The starting design was a nanobody of 118 residues, set against a bacterial winged helix-turn-helix transcriptional regulator. Every structure and binding outcome described here came from prediction, and none was measured.

Target sequence: MFGENGEKNQSDAKRASRILECLSSPIRLLIVCSLIDGAKNVSAFTSKIGTTKGNISQHLRILEDNGILESEKKGNKVFYSIKNKKIIKLIKEVKKVCQKEKL

Starting nanobody: QVQLVESGGGLVRPGGSLRLSCAASGSNPTFFGMGWYRQAPGKQRELVARIVGGSSINYADSVKGRFTISRDNAKNAVYLQMNSLKPEDTAVYYCNAYTWFSFFSDYWGQGTQVTVSS

Structure prediction before any mutation:
């Protein structure tokens, strides 16, 4: 089972695991959900999530470093957006799972 | 279904006070955040006050020091004490609530009119 194809399968599993770990934080999940409708700067998250700008910035860095978000500087502000649009589909499916009350 | 029901609006003279209440009815979750928005004629709806997690509070600059938000987690209710009311506070006030599981699906009340007039 493990050879060249086995190493590729393990690498794919590691990438998938890293994505899931990034999305396992409630704060990071809310950040990604808030960006589905467009790019936003840090201040857009602080009020609704109820945490500090510094804490939000740390989570944004984690999301960007792992390829989930990307950023663009516009004037004195940095705007974040979802880099991999397939993440939007994933989040929508997670929402469907959470909305079911059959468990 | 979650239904938010506002009460406490009305007509008041400048300098007066009102207390808005909003409670969830029906089968509903514990909300992560609850708050108040307002919309004056011809203007965009704006955040007035929000309380998240029970202790994180945010106010619009125009109401700081005059309005106080509070919540009762046991009743799943949120309140807005509005003091030193000004004519520019005239608007429809909307209750808002959200959970971890309502991604982009905030819950809204139908609104209550607040009119501050001589």
């Amino acid at each position: 089972m493990f050879g060249e194809n086995g190493e590729k399968n393990q690498s794919d599993a590691k990438r998938a695991s890293r994505i899931l770990e990034c999305l396992s934080s409630p704060i990071r999940l809310l950040i990604v959900c808030s960006l589905i409708d467009g790019a936003k700067n840090v201040s857009a998250f602080t009020s609704k999530i109820g945490t500090t700008k510094g804490n939000i910035s740390q989570h944004l860095r984690i999301l960007e470093d792992n390829g989930i978000l990307e950023s663009e500087k516009k004037g004195n502000k940095v705007f974040y957006s979802i880099k991999n649009k397939k993440i939007i589909k994933l989040i929508k499916e997670v929402k469907k799972v959470c909305q079911k009350e059959k468990l | 279904q979650v239904q938010l029901v506002e009460s406490g609006g009305g007509l008041v003279r400048p300098g007066g006070s009102l207390r808005l209440s909003c409670a969830a009815s029906g089968s509903n979750p514990t909300f992560f955040g609850m708050g108040w928005y307002r919309q004056a004629p011809g203007k965009q709806r704006e955040l007035v006050a929000r309380i998240v997690g029970g202790s994180s509070i945010n106010y619009a600059d125009s109401v700081k020091g005059r309005f106080t938000i509070s919540r009762d987690n046991a009743k799943n209710a949120v309140y807005l004490q509005m003091n030193s009311l000004k004519p520019e506070d005239t608007a429809v006030y909307y209750c808002n609530a959200y959970t971890w599981f309502s991604f982009f699906s905030d819950y809204w009340g139908q609104g209550t009119q607040v009119t501050v007039s001589s």

Residues are numbered sequentially along each chain, without an antibody numbering scheme. CDR3 made most of the starting contacts. Its W100 lay against target P26 and L30, F103 against L29, C33 and K95, and F104 against C33 and I36, all on helices. Target K48 was held by a salt bridge from binder D106 and by Y98, which rested on it and hydrogen-bonded to its backbone. From CDR1, F32 met target I49. From CDR2, R50 hydrogen-bonded to target S47 and lay beside K48, while V52 and S56 covered the target's loop residue G50.

In each step, the parent sequence was the best design up to that point.

## Step 1: V52D

The binder bearing V52D was predicted to engage the target less tightly than the parent sequence. Binder V52 had rested on target G50, and the variant could not be placed reliably. Glycine offers no side chain to pair with a carboxylate, so aspartate may have had to shed water for little return.

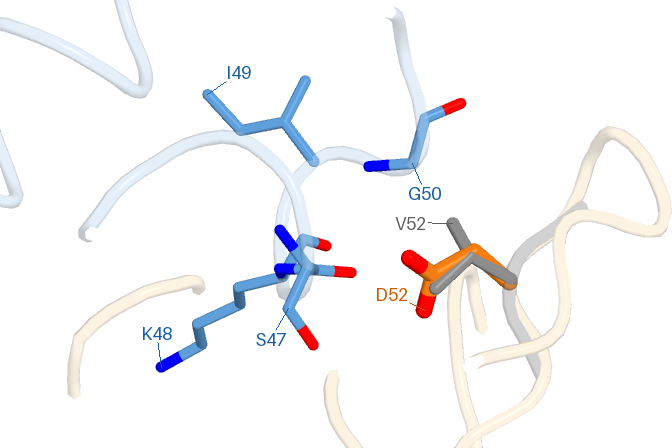
V52D laid onto the parent pose near target I49 and G50, with the old side chain gray, the new one orange and the target's residues blue. Throughout, dashed lines are the polar contacts of just the one model drawn; only those that persist from model to model count as bonds in the text.

## Step 2: Y98W

The replacement Y98W weakened the predicted interaction. Binder Y98 had both covered target K48 and hydrogen-bonded to its backbone, and no dependable pose emerged with tryptophan. An indole can in principle do both jobs, but its bulk and differently placed donor may not have suited this parent.

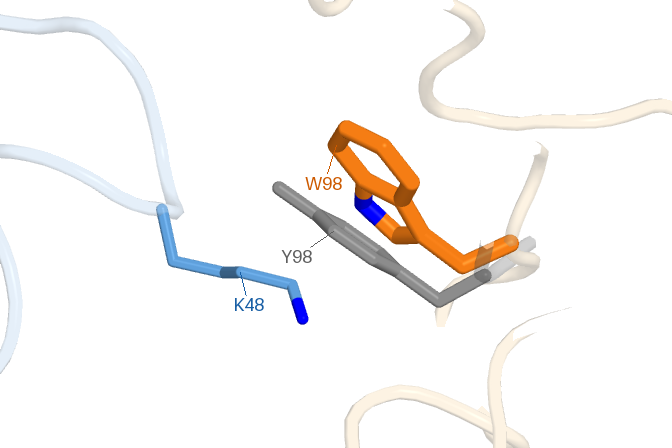
Y98W in the binder, shown with target K48.

## Step 3: F32S

With F32S, the modelled complex seemed more loosely bound. The ring of binder F32 had leaned on target I49, whereas the serine variant had no well-defined position. A small polar side chain probably offered too little surface to the isoleucine.

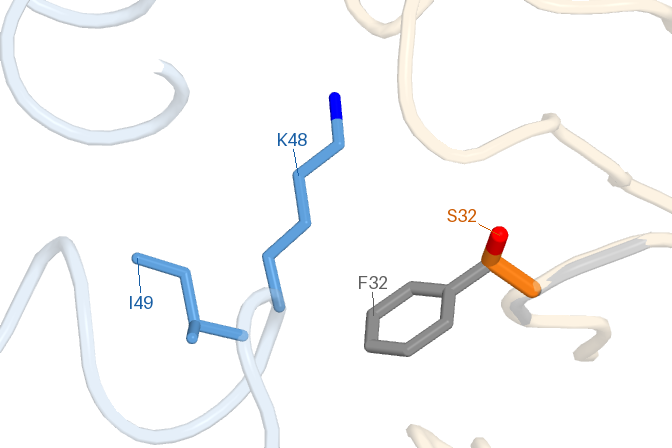
F32S laid onto the parent pose beside target K48 and I49.

## Step 4: F32Y/R50D

The binder bearing F32Y/R50D was predicted to hold the target less tightly than the parent sequence, and its placement was uncertain. One replacement added a hydroxyl to the ring facing target I49. The other shortened, and reversed the charge of, the side chain that had reached target S47 and K48. Their effects could not be separated.

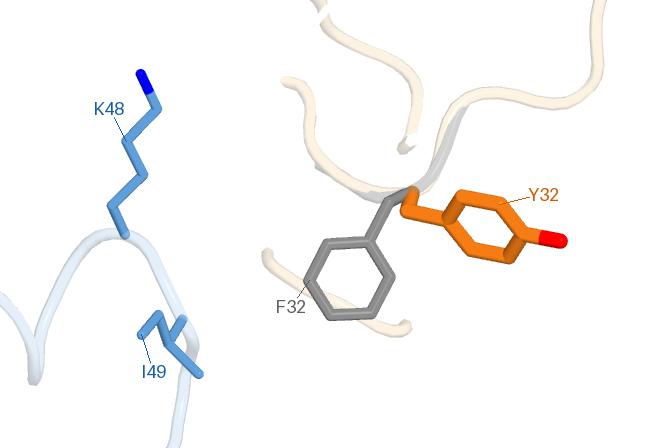
F32Y laid onto the parent pose beside target K48 and I49.

## Step 5: V52I/S56M

Together, V52I/S56M weakened the computed interaction. Both binder positions had touched target G50, and both became larger. A close approach to a glycine backbone may leave little spare room, but without a reliable pose neither crowding nor either replacement could be singled out.

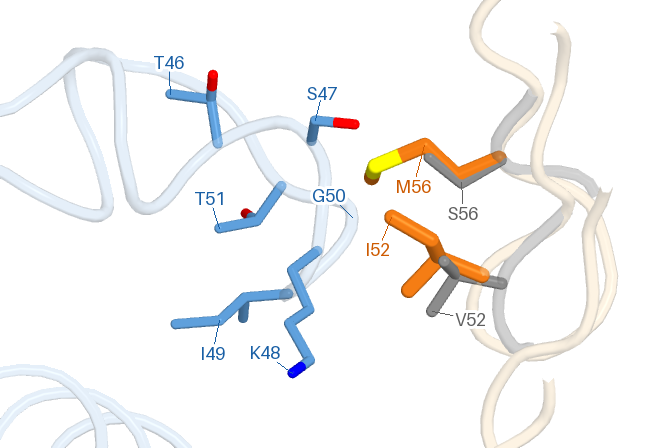
V52I/S56M laid onto the parent pose along target T46 to T51.

## Step 6: F32K/S105D

With F32K/S105D, the predicted complex seemed looser and its geometry was unresolved. Binder S105 had only grazed target K95, so an aspartate there might have found a charge partner. Lysine at binder position 32, however, put a charge where a ring had met target I49, near the like-charged K48. That was a plausible cost, though it was not tested alone.

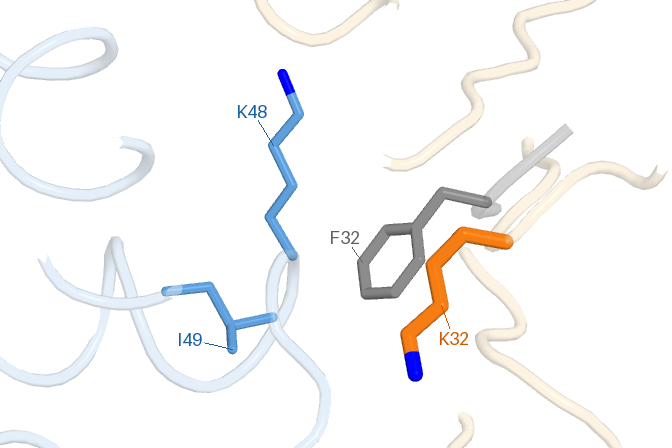
F32K in the binder, shown with target K48 and I49.

## Step 7: F101W

The binder bearing F101W was predicted to engage the target about as tightly as the parent sequence. Binder F101 had merely brushed target K95 and C98, so little may have depended on it. The variant's pose was doubtful, which made the tie weak evidence. The replacement was not kept.

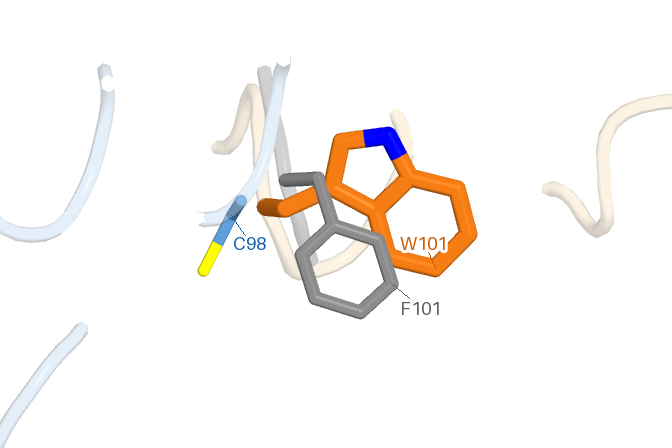
F101W laid onto the parent pose near target C98.

## Step 8: F103V

The replacement F103V left the predicted strength of the interaction about the same. The contacts nevertheless changed. Binder F103 had lain against target L29, C33 and K95, whereas V103 sat against K48 and hydrogen-bonded to it through the backbone. Binder F104 traded target I36 for K40, and V52 reached I49, but binder R50 came close to the like charge of target K48. Gains and losses apparently balanced, and the parent sequence stayed.

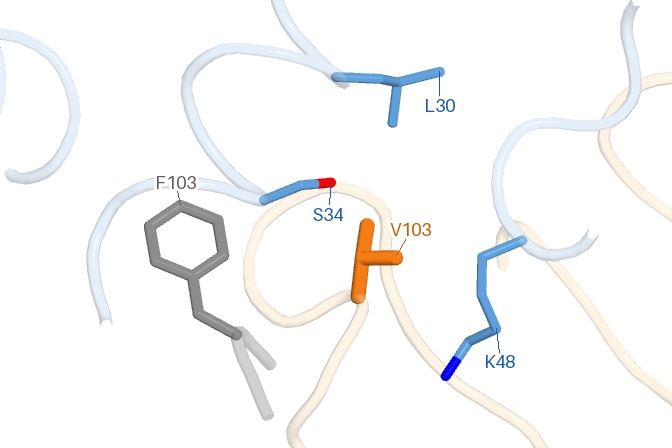
F103V near target L30, S34 and K48, with the earlier binder laid onto the new pose.

## Step 9: W100I/D106Q

With W100I/D106Q, the modelled complex seemed more loosely bound, and no trustworthy pose was found. The pair removed both the broad ring covering target P26 and L30 and the negative charge paired with target K48. Either loss could have mattered.

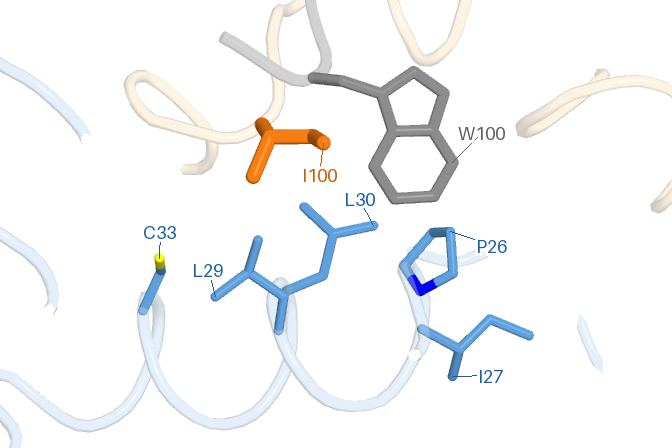
W100I in the binder, shown with target P26, L29, L30 and C33.

## Step 10: D106N

The binder bearing D106N was predicted to engage the target less tightly than the parent sequence, with no settled placement. Asparagine is nearly the same size as aspartate but cannot form a salt bridge. This replacement therefore pointed to the charge itself as what target K48 favored, consistent with the glutamine variant of step 9.

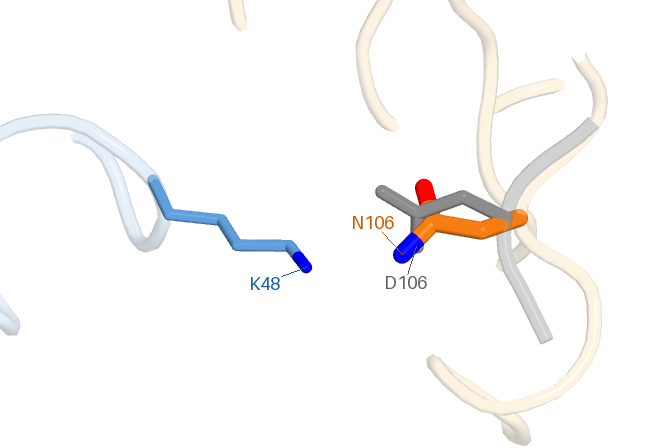
D106N laid onto the parent pose beside target K48.

## Step 11: F103P

The replacement F103P strengthened the predicted interaction, and the variant became the parent sequence. The binder shifted on the target. Where F103 had met target L29, C33 and K95, P103 nestled against L30, C33 and S34 and made a backbone hydrogen bond to K48. Binder W100 left target P26 for L29 and C33, R50 moved its hydrogen bond to the backbone of target S47, and V52 lost target G50.

Valine had also made the bond to K48, so that bond alone seemed an insufficient explanation. Proline probably added a compact fit against the helix and a stiffer CDR3.

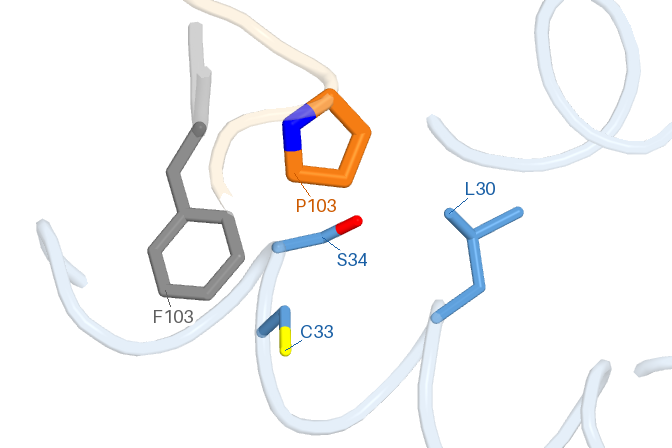
F103P near target L30, C33 and S34, with the earlier binder laid onto the new pose.

## Step 12: F104P

With F104P, the predicted complex seemed far more loosely bound, and it was not kept. In the shifted pose, binder F104 had spanned target S34, K40, A44 and K48. The variant could not be positioned with confidence. Proline probably lacked the reach for that site, and two consecutive prolines may have distorted the loop.

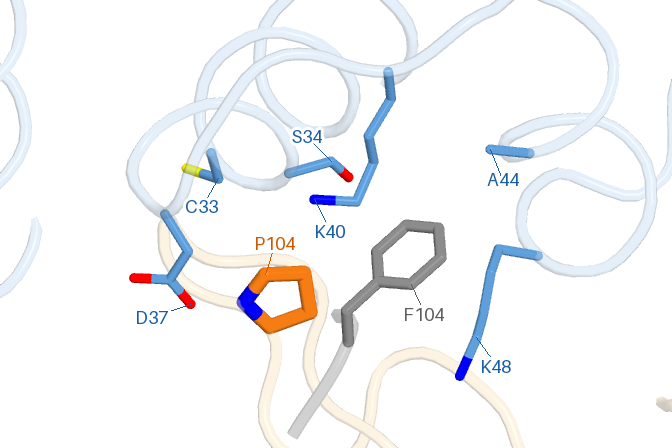
F104P laid onto the parent pose among target S34, K40, A44 and K48.

## Step 13: F32W

The binder bearing F32W was predicted to engage the target far more tightly than the parent sequence, which it then replaced. Binder F32 had by now come to rest on target L30. Tryptophan kept that contact and added a hydrogen bond to the backbone of target I49. Binder V52 also regained target G50, and W100 regained L30. The indole probably suited a site that offered both a nonpolar surface and a backbone acceptor, since phenylalanine could use only the former.

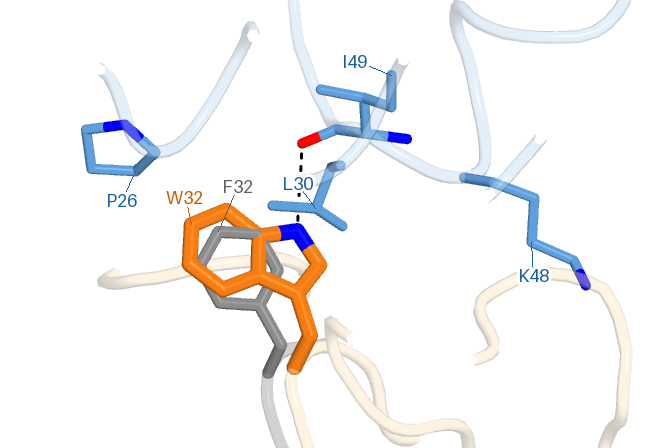
F32W in the binder, shown with target P26, L30, K48 and I49.

## Step 14: Y98W

On this parent, Y98W strengthened the computed interaction and was carried forward. Like tyrosine, binder W98 covered target K48 and hydrogen-bonded to its backbone. The new contact lay elsewhere, between binder W32 and target P26.

The same replacement had been unfavorable in step 2. Since then F103P and F32W had entered and the pose had moved, which may have let the larger ring fit. The value of a replacement evidently depended on its surroundings.

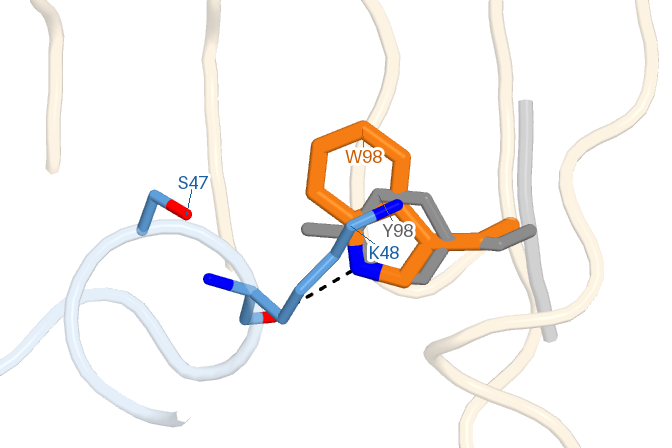
Y98W in the binder, shown with target S47 and K48.

## Step 15: F101Y/F104L

With F101Y/F104L, the modelled complex seemed more tightly bound, and both replacements entered the parent sequence. Binder Y101 lay against target K95, as phenylalanine had. Binder L104 kept target S34 and K40 but exchanged A44 and K48 for F45. A branched aliphatic side chain may have fitted that site better, although neither replacement was tried alone.

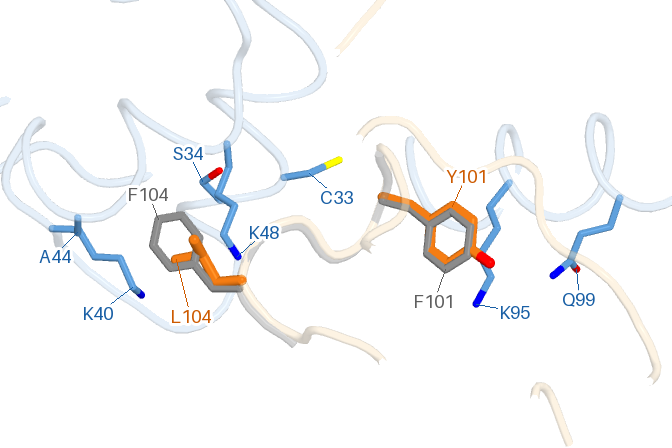
F101Y/F104L in the binder, shown with target S34, K40, A44, K48 and K95.

## Step 16: W98D

The binder bearing W98D was predicted to engage the target far less tightly than the parent sequence, and it was not kept. No credible pose remained. Although aspartate might seem a natural partner for target K48, binder W98 had been covering that residue and bonding to its backbone. A short carboxylate offers neither a broad face nor a hydrogen-bond donor, and binder D106 already supplied the countercharge.

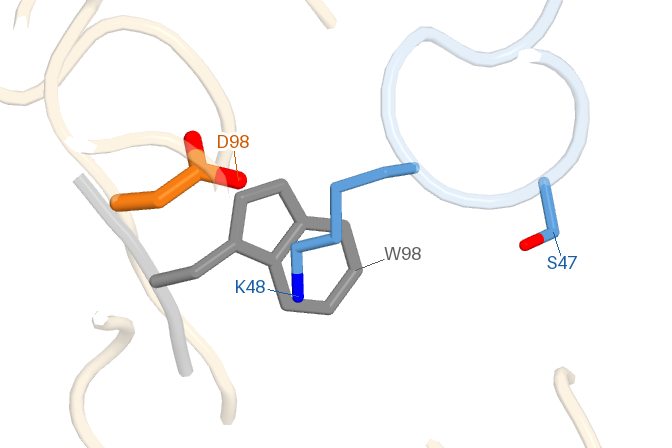
W98D in the binder, shown with target S47 and K48.

## The resulting design

The best design came from step 15 and carried F32W/Y98W/F101Y/F103P/F104L. It was predicted to bind far better than the starting nanobody, with a confidently modelled interface.

Final nanobody: QVQLVESGGGLVRPGGSLRLSCAASGSNPTFWGMGWYRQAPGKQRELVARIVGGSSINYADSVKGRFTISRDNAKNAVYLQMNSLKPEDTAVYYCNAWTWYSPLSDYWGQGTQVTVSS

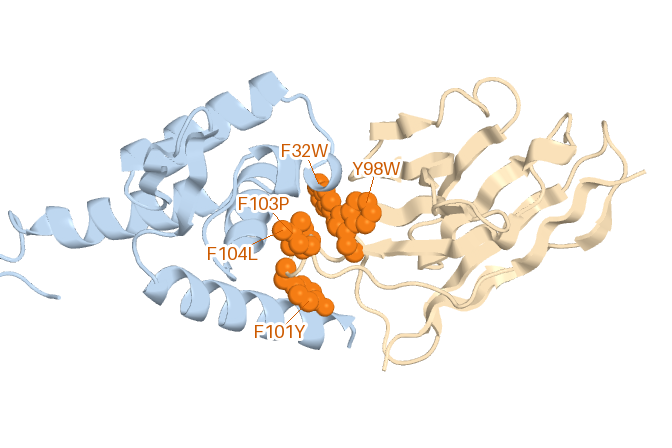
The whole final complex, with the target pale blue, the binder pale orange and the side chains that differ from the start as orange spheres.

## What the target wants from a binder

The predictions favored surrounding target K48 with complementary partners: a negative charge at binder position 106, an aromatic hydrogen-bond donor at 98, and the backbone at 103. Tryptophan was preferred at 98 only after other replacements were in place.

Along the target helix from P26 to S34, they favored nonpolar rings. Tryptophan at binder position 32 covered target P26 and L30 while bonding to the backbone of I49. Binder W100, never replaced alone, lay across target L29, L30, C33 and K95, and a compact proline served best at 103. Leucine at 104, against target S34, K40 and F45, and tyrosine at 101, against K95, were favored as a pair. Near target G50, the modest binder side chains V52 and S56 were not improved upon.

The predictions argued against neutralizing binder position 106, placing aspartate at 52 or 98, shrinking 32 to serine, enlarging 52 and 56 together, or following the proline at 103 with another at 104.